# Substitutions in a nanobody against a bacterial CoA-binding domain-containing protein

The target is a bacterial CoA-binding domain-containing protein.

Target sequence: MDVTDDAGIDELLRRTRRIAVVGASDDPSRPSHGVMRRLLQAGYELVPVNPRVGEVLGTPAVASLAELDAPVDLVDVFRRVEHTPQVAREAAAIGAPALWLQTGLRSSEARTVAEQAGMDYVEDRCLAVEVAVRGITVG

Starting nanobody, numbered sequentially along the chain: QLQLVESGGGLVQAGGSMRLSCAASGTIAGYELGWHRQAPGKQRELVAKIRQKYPSYDDSVKGRFTISRDNTKNTVYLQMNSLKVEDTAVYYCAAKRLTIDSEEYWGQGTQVTVSS

The predicted pose of the binder on its target:
């Protein structure tokens, strides 16, 4: 469940298709916006999750993970570290198979939640960087 | 180590209805649950699956079959309506985690026979 090696990261990224981005922003200066742009360019389907945003990069947003209308393969998190355990619980509740905490986010509590729910878990890595350095395109 | 036991199969006339149940020996909360079927001389095929609240169906059963789950009872169901002779098969319950090194568990199956 805790995914730290190159082979595990590679397998996770190549099988992923639909990603929920928690803390997605429509502000181009925010890291989540740039990551979403790069992931769209690589062929991933994205769902922005932010109650304060209607859409990001032409994609309609939902207010919470509970409002998703179809399953996602990975939940990508751009929230303050103190909120990450709750996001992990919400990801578990919707049956997401993977939880990914972006650069600078490490949470032993979120890891424990994800592992107890049987999810793959990654922390302190940038999804877009890992996709780019591996030359991954999907779809 | 997760055990799955199907029940509810039997004989039914074409046009009839039947409900299959699958009881699990432990929590199913983190699993994608599914029903597969295998007719004599054919390969096992996916009928329906459900991840949390999101079901999906093979085209041959869409609109006639409904998959549902009750995580508090660790049970998954298949409601089969408007049954056809072509639905005759052994029906298997399956549970799968969609993680790296994912594991898949199967029941032993229950026979459904649809007579004309």
């Amino acid at each position: 469940m805790d995914v730290t090696d190159d082979a595990g990261i590679d397998e996770l990224l190549r099988r992923t298709r639909r990603i929920a981005v928690v803390g997605a922003s429509d502000d181009p200066s925010r890291p989540s916006h740039g990551v979403m742009r790069r992931l769209l360019q690589a062929g991933y389907e994205l769902v922005p999750v932010n109650p304060r945003v209607g859409e990001v990069l032409g994609t309609p947003a939902v207010a919470s993970l509970a409002e998703l209308d179809a399953p996602v393969d990975l939940v990508d998190v751009f929230r303050r570290v103190e909120h990450t355990p709750q996001v992990a619980r919400e990801a578990a509740a919707i049956g997401a198979p993977a939880l990914w905490l972006q650069t600078g986010l490490r949470s032993s509590e979120a890891r424990t939640v994800a592992e107890q729910a049987g999810m793959d878990y990654v922390e302190d890595r940038c999804l877009a960087v890992e996709v780019a350095v591996r030359g991954i395109t999907v779809g | 180590q997760l055990q799955l036991v199907e029940s509810g199969g039997g004989l039914v006339q074409a046009g009839g209805s039947m409900r299959l149940s699958c009881a699990a020996s432990g929590t199913i909360a983190g699993y994608e649950l599914g029903w597969h079927r295998q007719a004599p001389g054919k390969q096992r095929e996916l009928v329906a699956k459900i991840r949390q609240k999101y079901p999906s169906y093979d085209d041959s059963v869409k609109g006639r079959f409904t998959i549902s789950r009750d995580n508090t009872k660790n049970t998954v169901y298949l409601q089969m309506n408007s049954l056809k002779v072509e639905d005759t098969a052994v029906y298997y319950c399956a549970a799968k985690r969609l993680t790296i090194d994912s594991e898949e568990y199967w029941g032993q199956g229950t026979q459904v026979t649809v007579s004309s």

All structures and binding outcomes are computational estimates, and none has been measured.

## 1. Gln52Val and Ile100Glu

This pair is predicted to be highly unfavorable for binding, and the starting design stays. Binder Gln52, in CDR2, originally hydrogen-bonds to the backbone of target Gly95. Binder Ile100, in CDR3, rests against target Val3, Gly8, Glu11, Leu12 and Asp120. The variant has no reliable pose. Valine cannot form that hydrogen bond, and glutamate may be repelled by the acidic residues, but the effects cannot be separated.

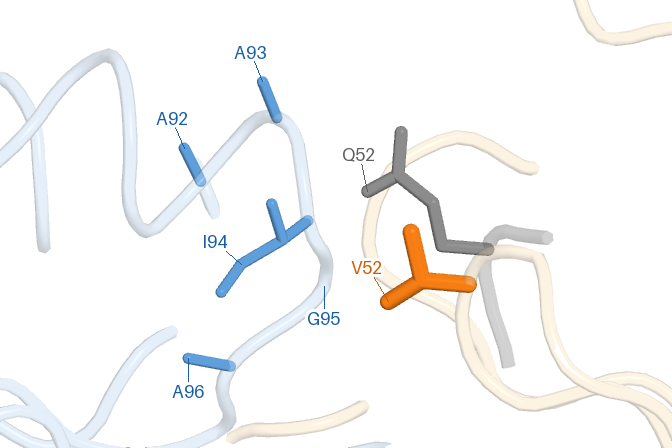
Gln52Val overlaid on the earlier pose, with the old side chain gray, the new one orange and target residues, including Ile94 and Gly95, blue. Throughout, dashed lines are the polar contacts of just the one model drawn; only those that persist from model to model count as bonds in the text.

## 2. Tyr54Arg

Carrying Tyr54Arg, the binder is predicted to attach far less firmly than the starting design. The CDR2 tyrosine lies along the target loop from Leu68 to Pro71 and hydrogen-bonds to the Leu68 backbone. Arginine may fit this surface poorly, though without a dependable model of the complex the cause remains uncertain.

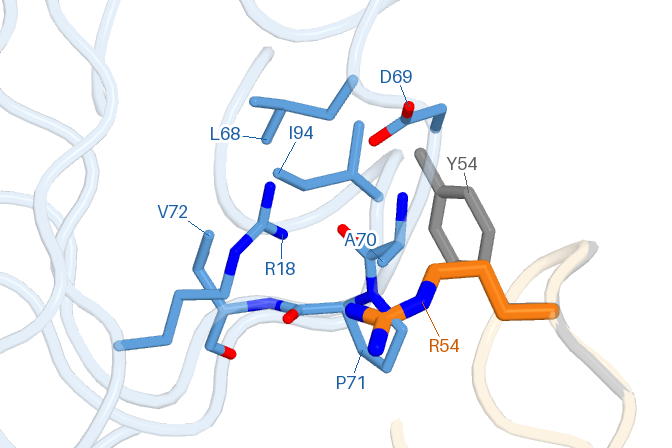
Tyr54Arg overlaid on the earlier pose, beside target Leu68 to Val72.

## 3. Arg97Val

Arg97Val is expected to weaken binding greatly and is dropped. Binder Arg97, in CDR3, only grazes target Gly118, yet the variant cannot be placed with confidence. The contacts do not explain this; the branched valine might alter the loop's shape.

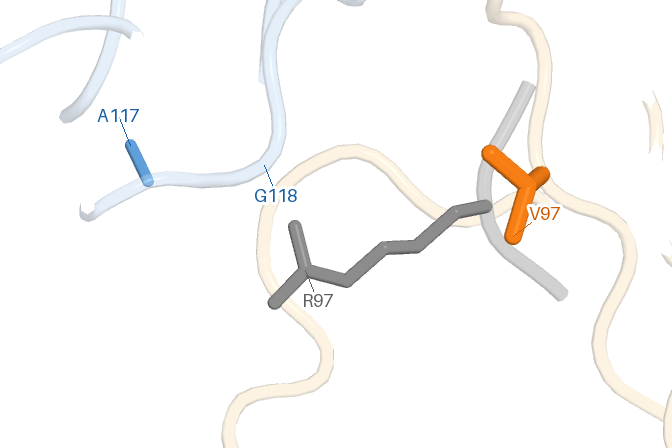
Arg97Val with target Ala117 and Gly118.

## 4. Gly30Asn

There is reason to expect that Gly30Asn makes binding stronger, and it is carried forward. The CDR1 glycine scarcely reaches target Ala117, whereas asparagine hydrogen-bonds to the backbone of target Ala117 and Gly118. These bonds appear to outweigh the lost packing of binder Tyr54 against target Leu68.

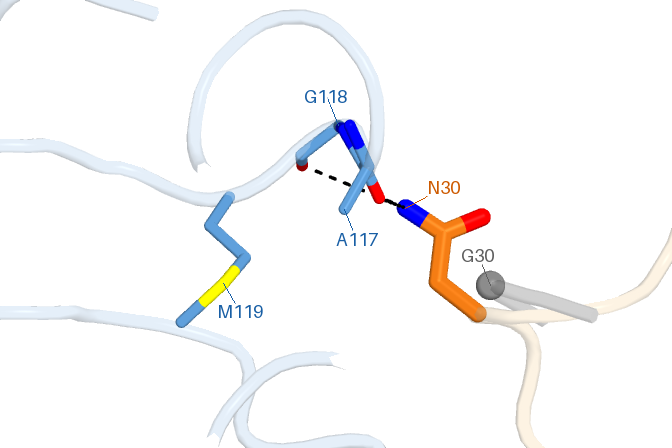
Gly30Asn with target Ala117, Gly118 and Met119.

## 5. Arg51Phe and Thr99Trp

Once both substitutions are in the sequence, predicted affinity is far lower than for the best design so far. Binder Arg51 forms a salt bridge with target Asp73 and a hydrogen bond to the Val72 backbone. Binder Thr99 touches target Asp120, and its backbone bonds to target Arg15. No convincing pose remains. Losing the charge pair or crowding the site with tryptophan could each be responsible.

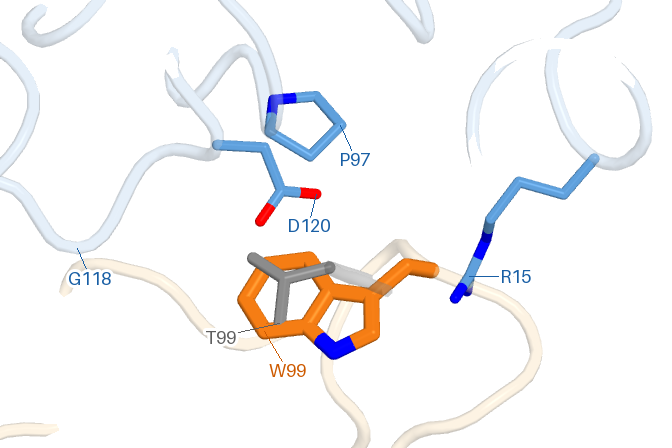
Thr99Trp overlaid on the earlier pose, near target Arg15, Pro97 and Asp120.

## 6. Leu98Tyr and Thr99Tyr

This pair is computed to be strongly unfavorable for binding, and neither is kept. Binder Leu98 sits against target Pro97, and binder Thr99 against target Asp120. With the tyrosines, the binder's placement becomes uncertain. Adjacent rings may be too bulky here, although either alone could cause the decline.

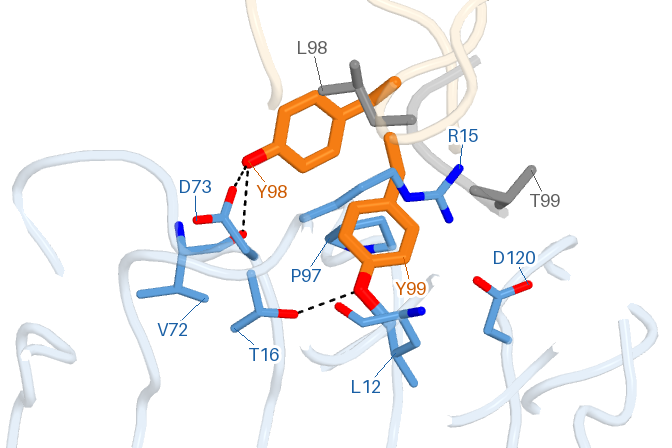
Leu98Tyr and Thr99Tyr with target Arg15, Asp73, Pro97 and Asp120.

## 7. Ile100Trp

With Ile100Trp, the binder is predicted to hold the target much less firmly. Isoleucine nestles between target Val3 and the helix bearing Gly8, Glu11 and Leu12, while the tryptophan variant yields no trustworthy complex. Both side chains are hydrophobic, which suggests that size and shape matter here.

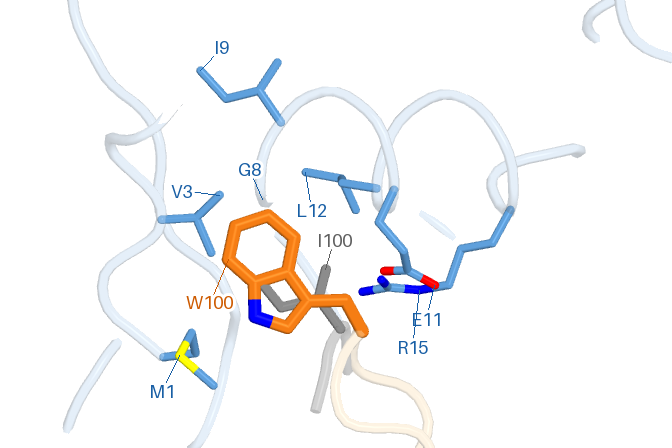
Ile100Trp with target Val3, Gly8, Glu11 and Leu12.

## 8. Tyr54Phe and Asp101Gly

Together these substitutions are expected to improve binding, and both are retained. Binder Phe54 gives up the hydrogen bond to target Leu68 but packs against that residue as well as Asp69, Ala70 and Pro71. Binder Asp101 places a negative charge near target Glu11; glycine removes it and bonds to Glu11 through its backbone. Relief of repulsion is a plausible contributor, but this step isolates neither substitution.

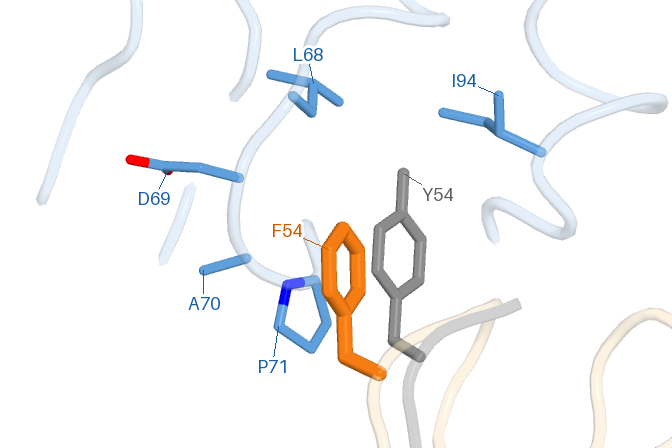
Tyr54Phe with target Leu68 to Pro71 and Ile94.

## 9. Phe54Lys

There is reason to expect that Phe54Lys makes binding neither appreciably stronger nor weaker, so Phe54 stays. Along the target loop, lysine retains only Pro71. Binder Leu98, Ile100 and Gly101 lose contacts with target Pro97, Leu12 and Glu11, respectively, while binder Asn30 gains target Gly95. The contacts do not explain why so little changes, or why lysine is tolerated when arginine in an earlier background is not.

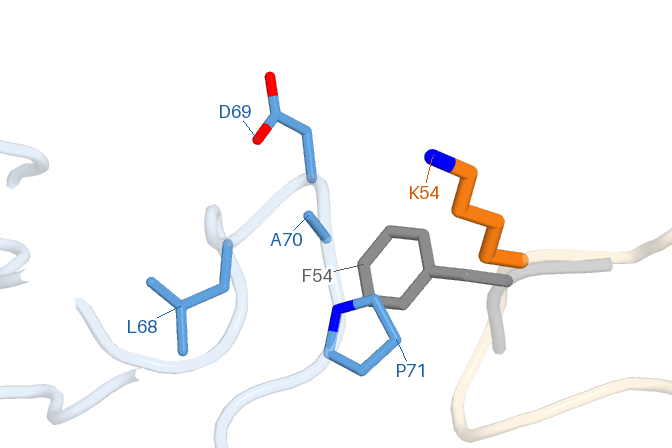
Phe54Lys with target Leu68 to Pro71.

## 10. Gln52Tyr

Once Gln52Tyr is in place, modelled affinity is lower, and glutamine stays. In the best design so far, binder Gln52 touches target Pro71 and Gly95 and hydrogen-bonds to the Val72 backbone. Tyrosine instead leans on target Ile94. Binder Asn30 and Lys53 also lose their bonds to the target backbone, suggesting that the ring displaces neighboring contacts.

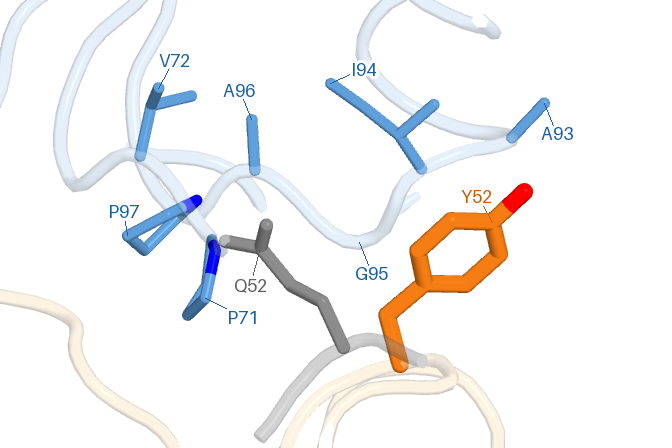
Gln52Tyr with target Pro71, Val72, Ile94 and Gly95.

## 11. Phe54Tyr and Ile100Thr

This combination is predicted to be very unfavorable for binding and is set aside. Binder Tyr54 keeps the loop packing and regains its bond to target Leu68. Binder Thr100 hydrogen-bonds to target Arg15 and Asp120 but no longer reaches Val3, Gly8 or Leu12, and binder Arg51 and Thr99 lose hydrogen bonds. New polar contacts seem not to replace the nonpolar packing, although tyrosine may share the responsibility.

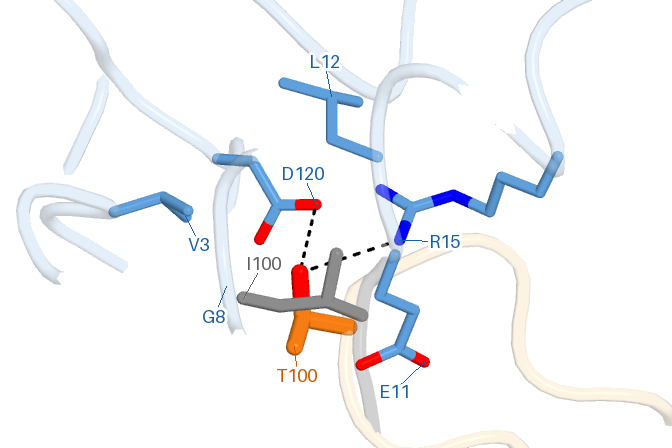
Ile100Thr with target Val3, Glu11, Leu12, Arg15 and Asp120.

## 12. Asn30Asp

Carrying Asn30Asp, the binder is expected to attach less firmly than the best design so far. Asparagine hydrogen-bonds to the backbone of target Gly118, whereas aspartate merely brushes Gly95, Ala117 and Gly118. Aspartate is similar in size but cannot donate a hydrogen bond, so backbone carbonyls here probably favor a donor.

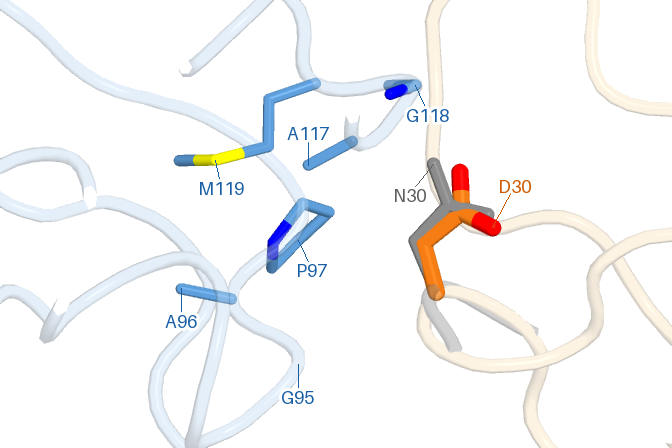
Asn30Asp with target Gly95, Ala117 and Gly118.

## 13. Ile100Lys

Ile100Lys is expected to weaken binding sharply, and isoleucine remains. Lysine touches only target Met1, giving up the helix contacts and the backbone bond to target Asp120. Binder Thr99 also loses its bond to target Arg15. The charged side chain probably avoids the partly nonpolar site and unsettles the adjoining backbone.

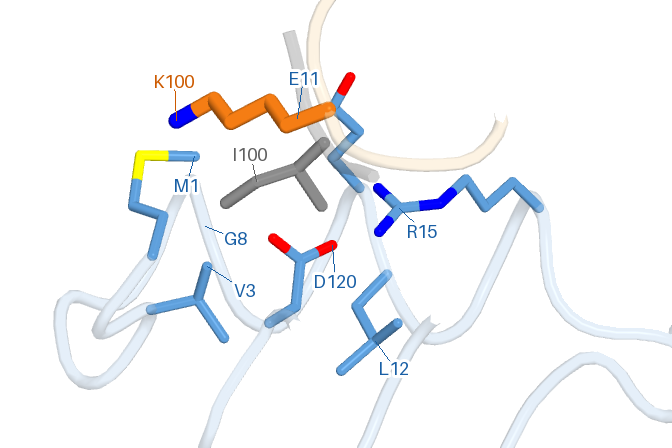
Ile100Lys with target Met1, Val3, Leu12 and Asp120.

## 14. Lys53Val and Phe54Met

There is reason to expect that this pair makes binding far weaker, so neither is adopted. Binder Lys53 hydrogen-bonds to the backbone of target Ala66, and binder Phe54 covers target Leu68 to Pro71. The variant has no well-defined pose. Valine's side chain cannot make that bond and methionine lacks the flat ring, but their separate costs are unknown.

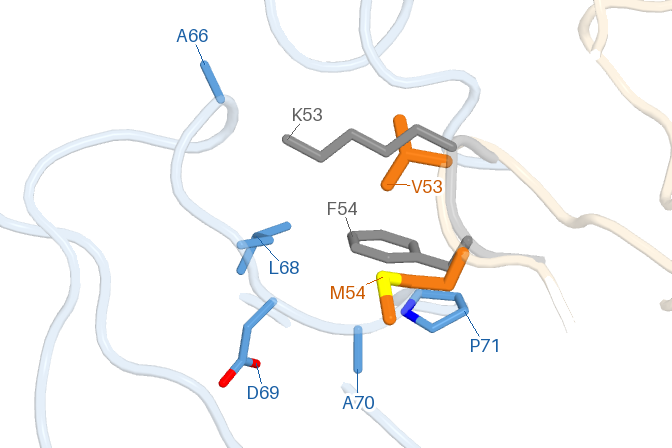
Lys53Val and Phe54Met overlaid on the earlier pose, near target Ala66 and Leu68 to Pro71.

## 15. Arg97His

Once Arg97His is introduced, predicted affinity falls far below that of the best design so far. Arginine has only a glancing contact with target Gly118, yet histidine, like valine, leaves the binding mode unresolved. An indirect effect on CDR3 seems likelier than the loss of that contact.

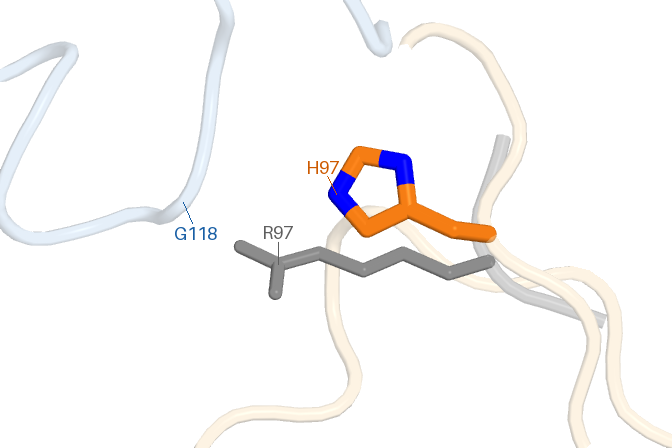
Arg97His with target Gly118.

## 16. Arg97Gln

Arg97Gln is predicted to be roughly neutral for binding, and arginine is retained. Glutamine makes no persistent target contact. Binder Arg51 loses its bond to target Val72, and binder Phe54 its contact with target Leu68. The positive charge at position 97 thus appears dispensable; a long, flexible, polar side chain may support the loop where valine and histidine do not.

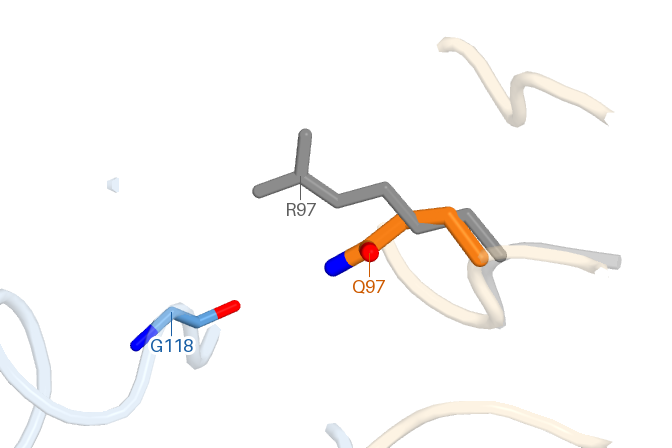
Arg97Gln with target Gly118.

## 17. Asn30Arg

Carrying Asn30Arg, the binder is predicted to attach more firmly, and the substitution is kept. Arginine trades the bond to target Gly118 for hydrogen bonds to the backbone of Ala92, Gly95 and Ala117, and lies against Ala92, Gly95 and Met119. Its reach and donor groups probably suit the carbonyls near these helix ends, offsetting the lost bond between binder Arg51 and target Val72.

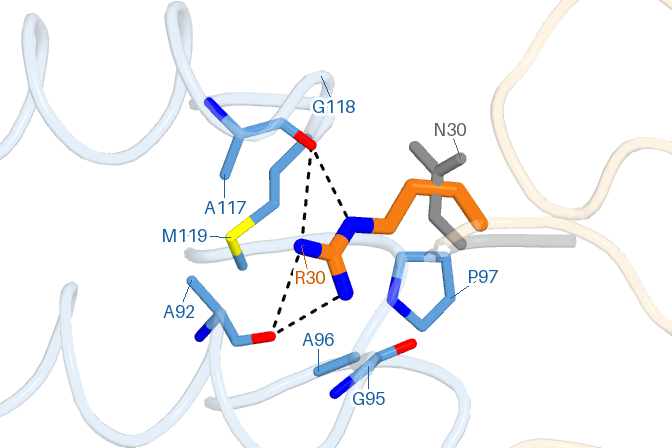
Asn30Arg with target Ala92, Gly95, Ala117 and Met119.

## Final design and predicted preferences

The best design overall carries Gly30Arg, Tyr54Phe and Asp101Gly. Its predicted binding is far better than that of the start, and its interface is modelled with confidence.

Final sequence: QLQLVESGGGLVQAGGSMRLSCAASGTIARYELGWHRQAPGKQRELVAKIRQKFPSYDDSVKGRFTISRDNTKNTVYLQMNSLKVEDTAVYYCAAKRLTIGSEEYWGQGTQVTVSS

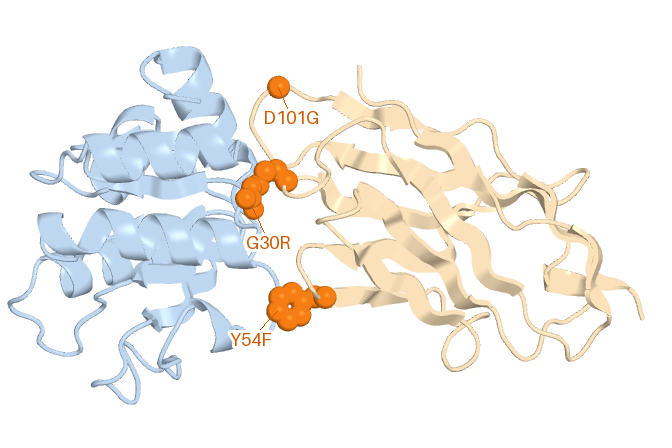
The final complex, with the target pale blue, the binder pale orange and side chains that differ from the start as orange spheres.

The predictions favor hydrogen-bond donors facing the target's backbone. At binder position 30, arginine ranks above asparagine, and asparagine above glycine or aspartate. In CDR2, the favored design keeps Gln52 and Lys53 as donors, pairs Arg51 with target Asp73, and lays Phe54 along target Leu68 to Pro71, although lysine is tolerated there.

In CDR3, they favor a medium-sized hydrophobic residue, Ile100, against target Val3 and Leu12. The backbone of binder residues 98 to 101 bonds to target Arg15, Asp120 and Glu11, and position 97 accepts arginine or glutamine.

They disfavor tryptophan or lysine at binder position 100, tyrosine at 52, arginine at 54, and valine or histidine at 97. Aromatics at 51, 98 and 99, glutamate or threonine at 100, and an acidic residue at 101 also look best avoided, though that evidence comes only from paired substitutions.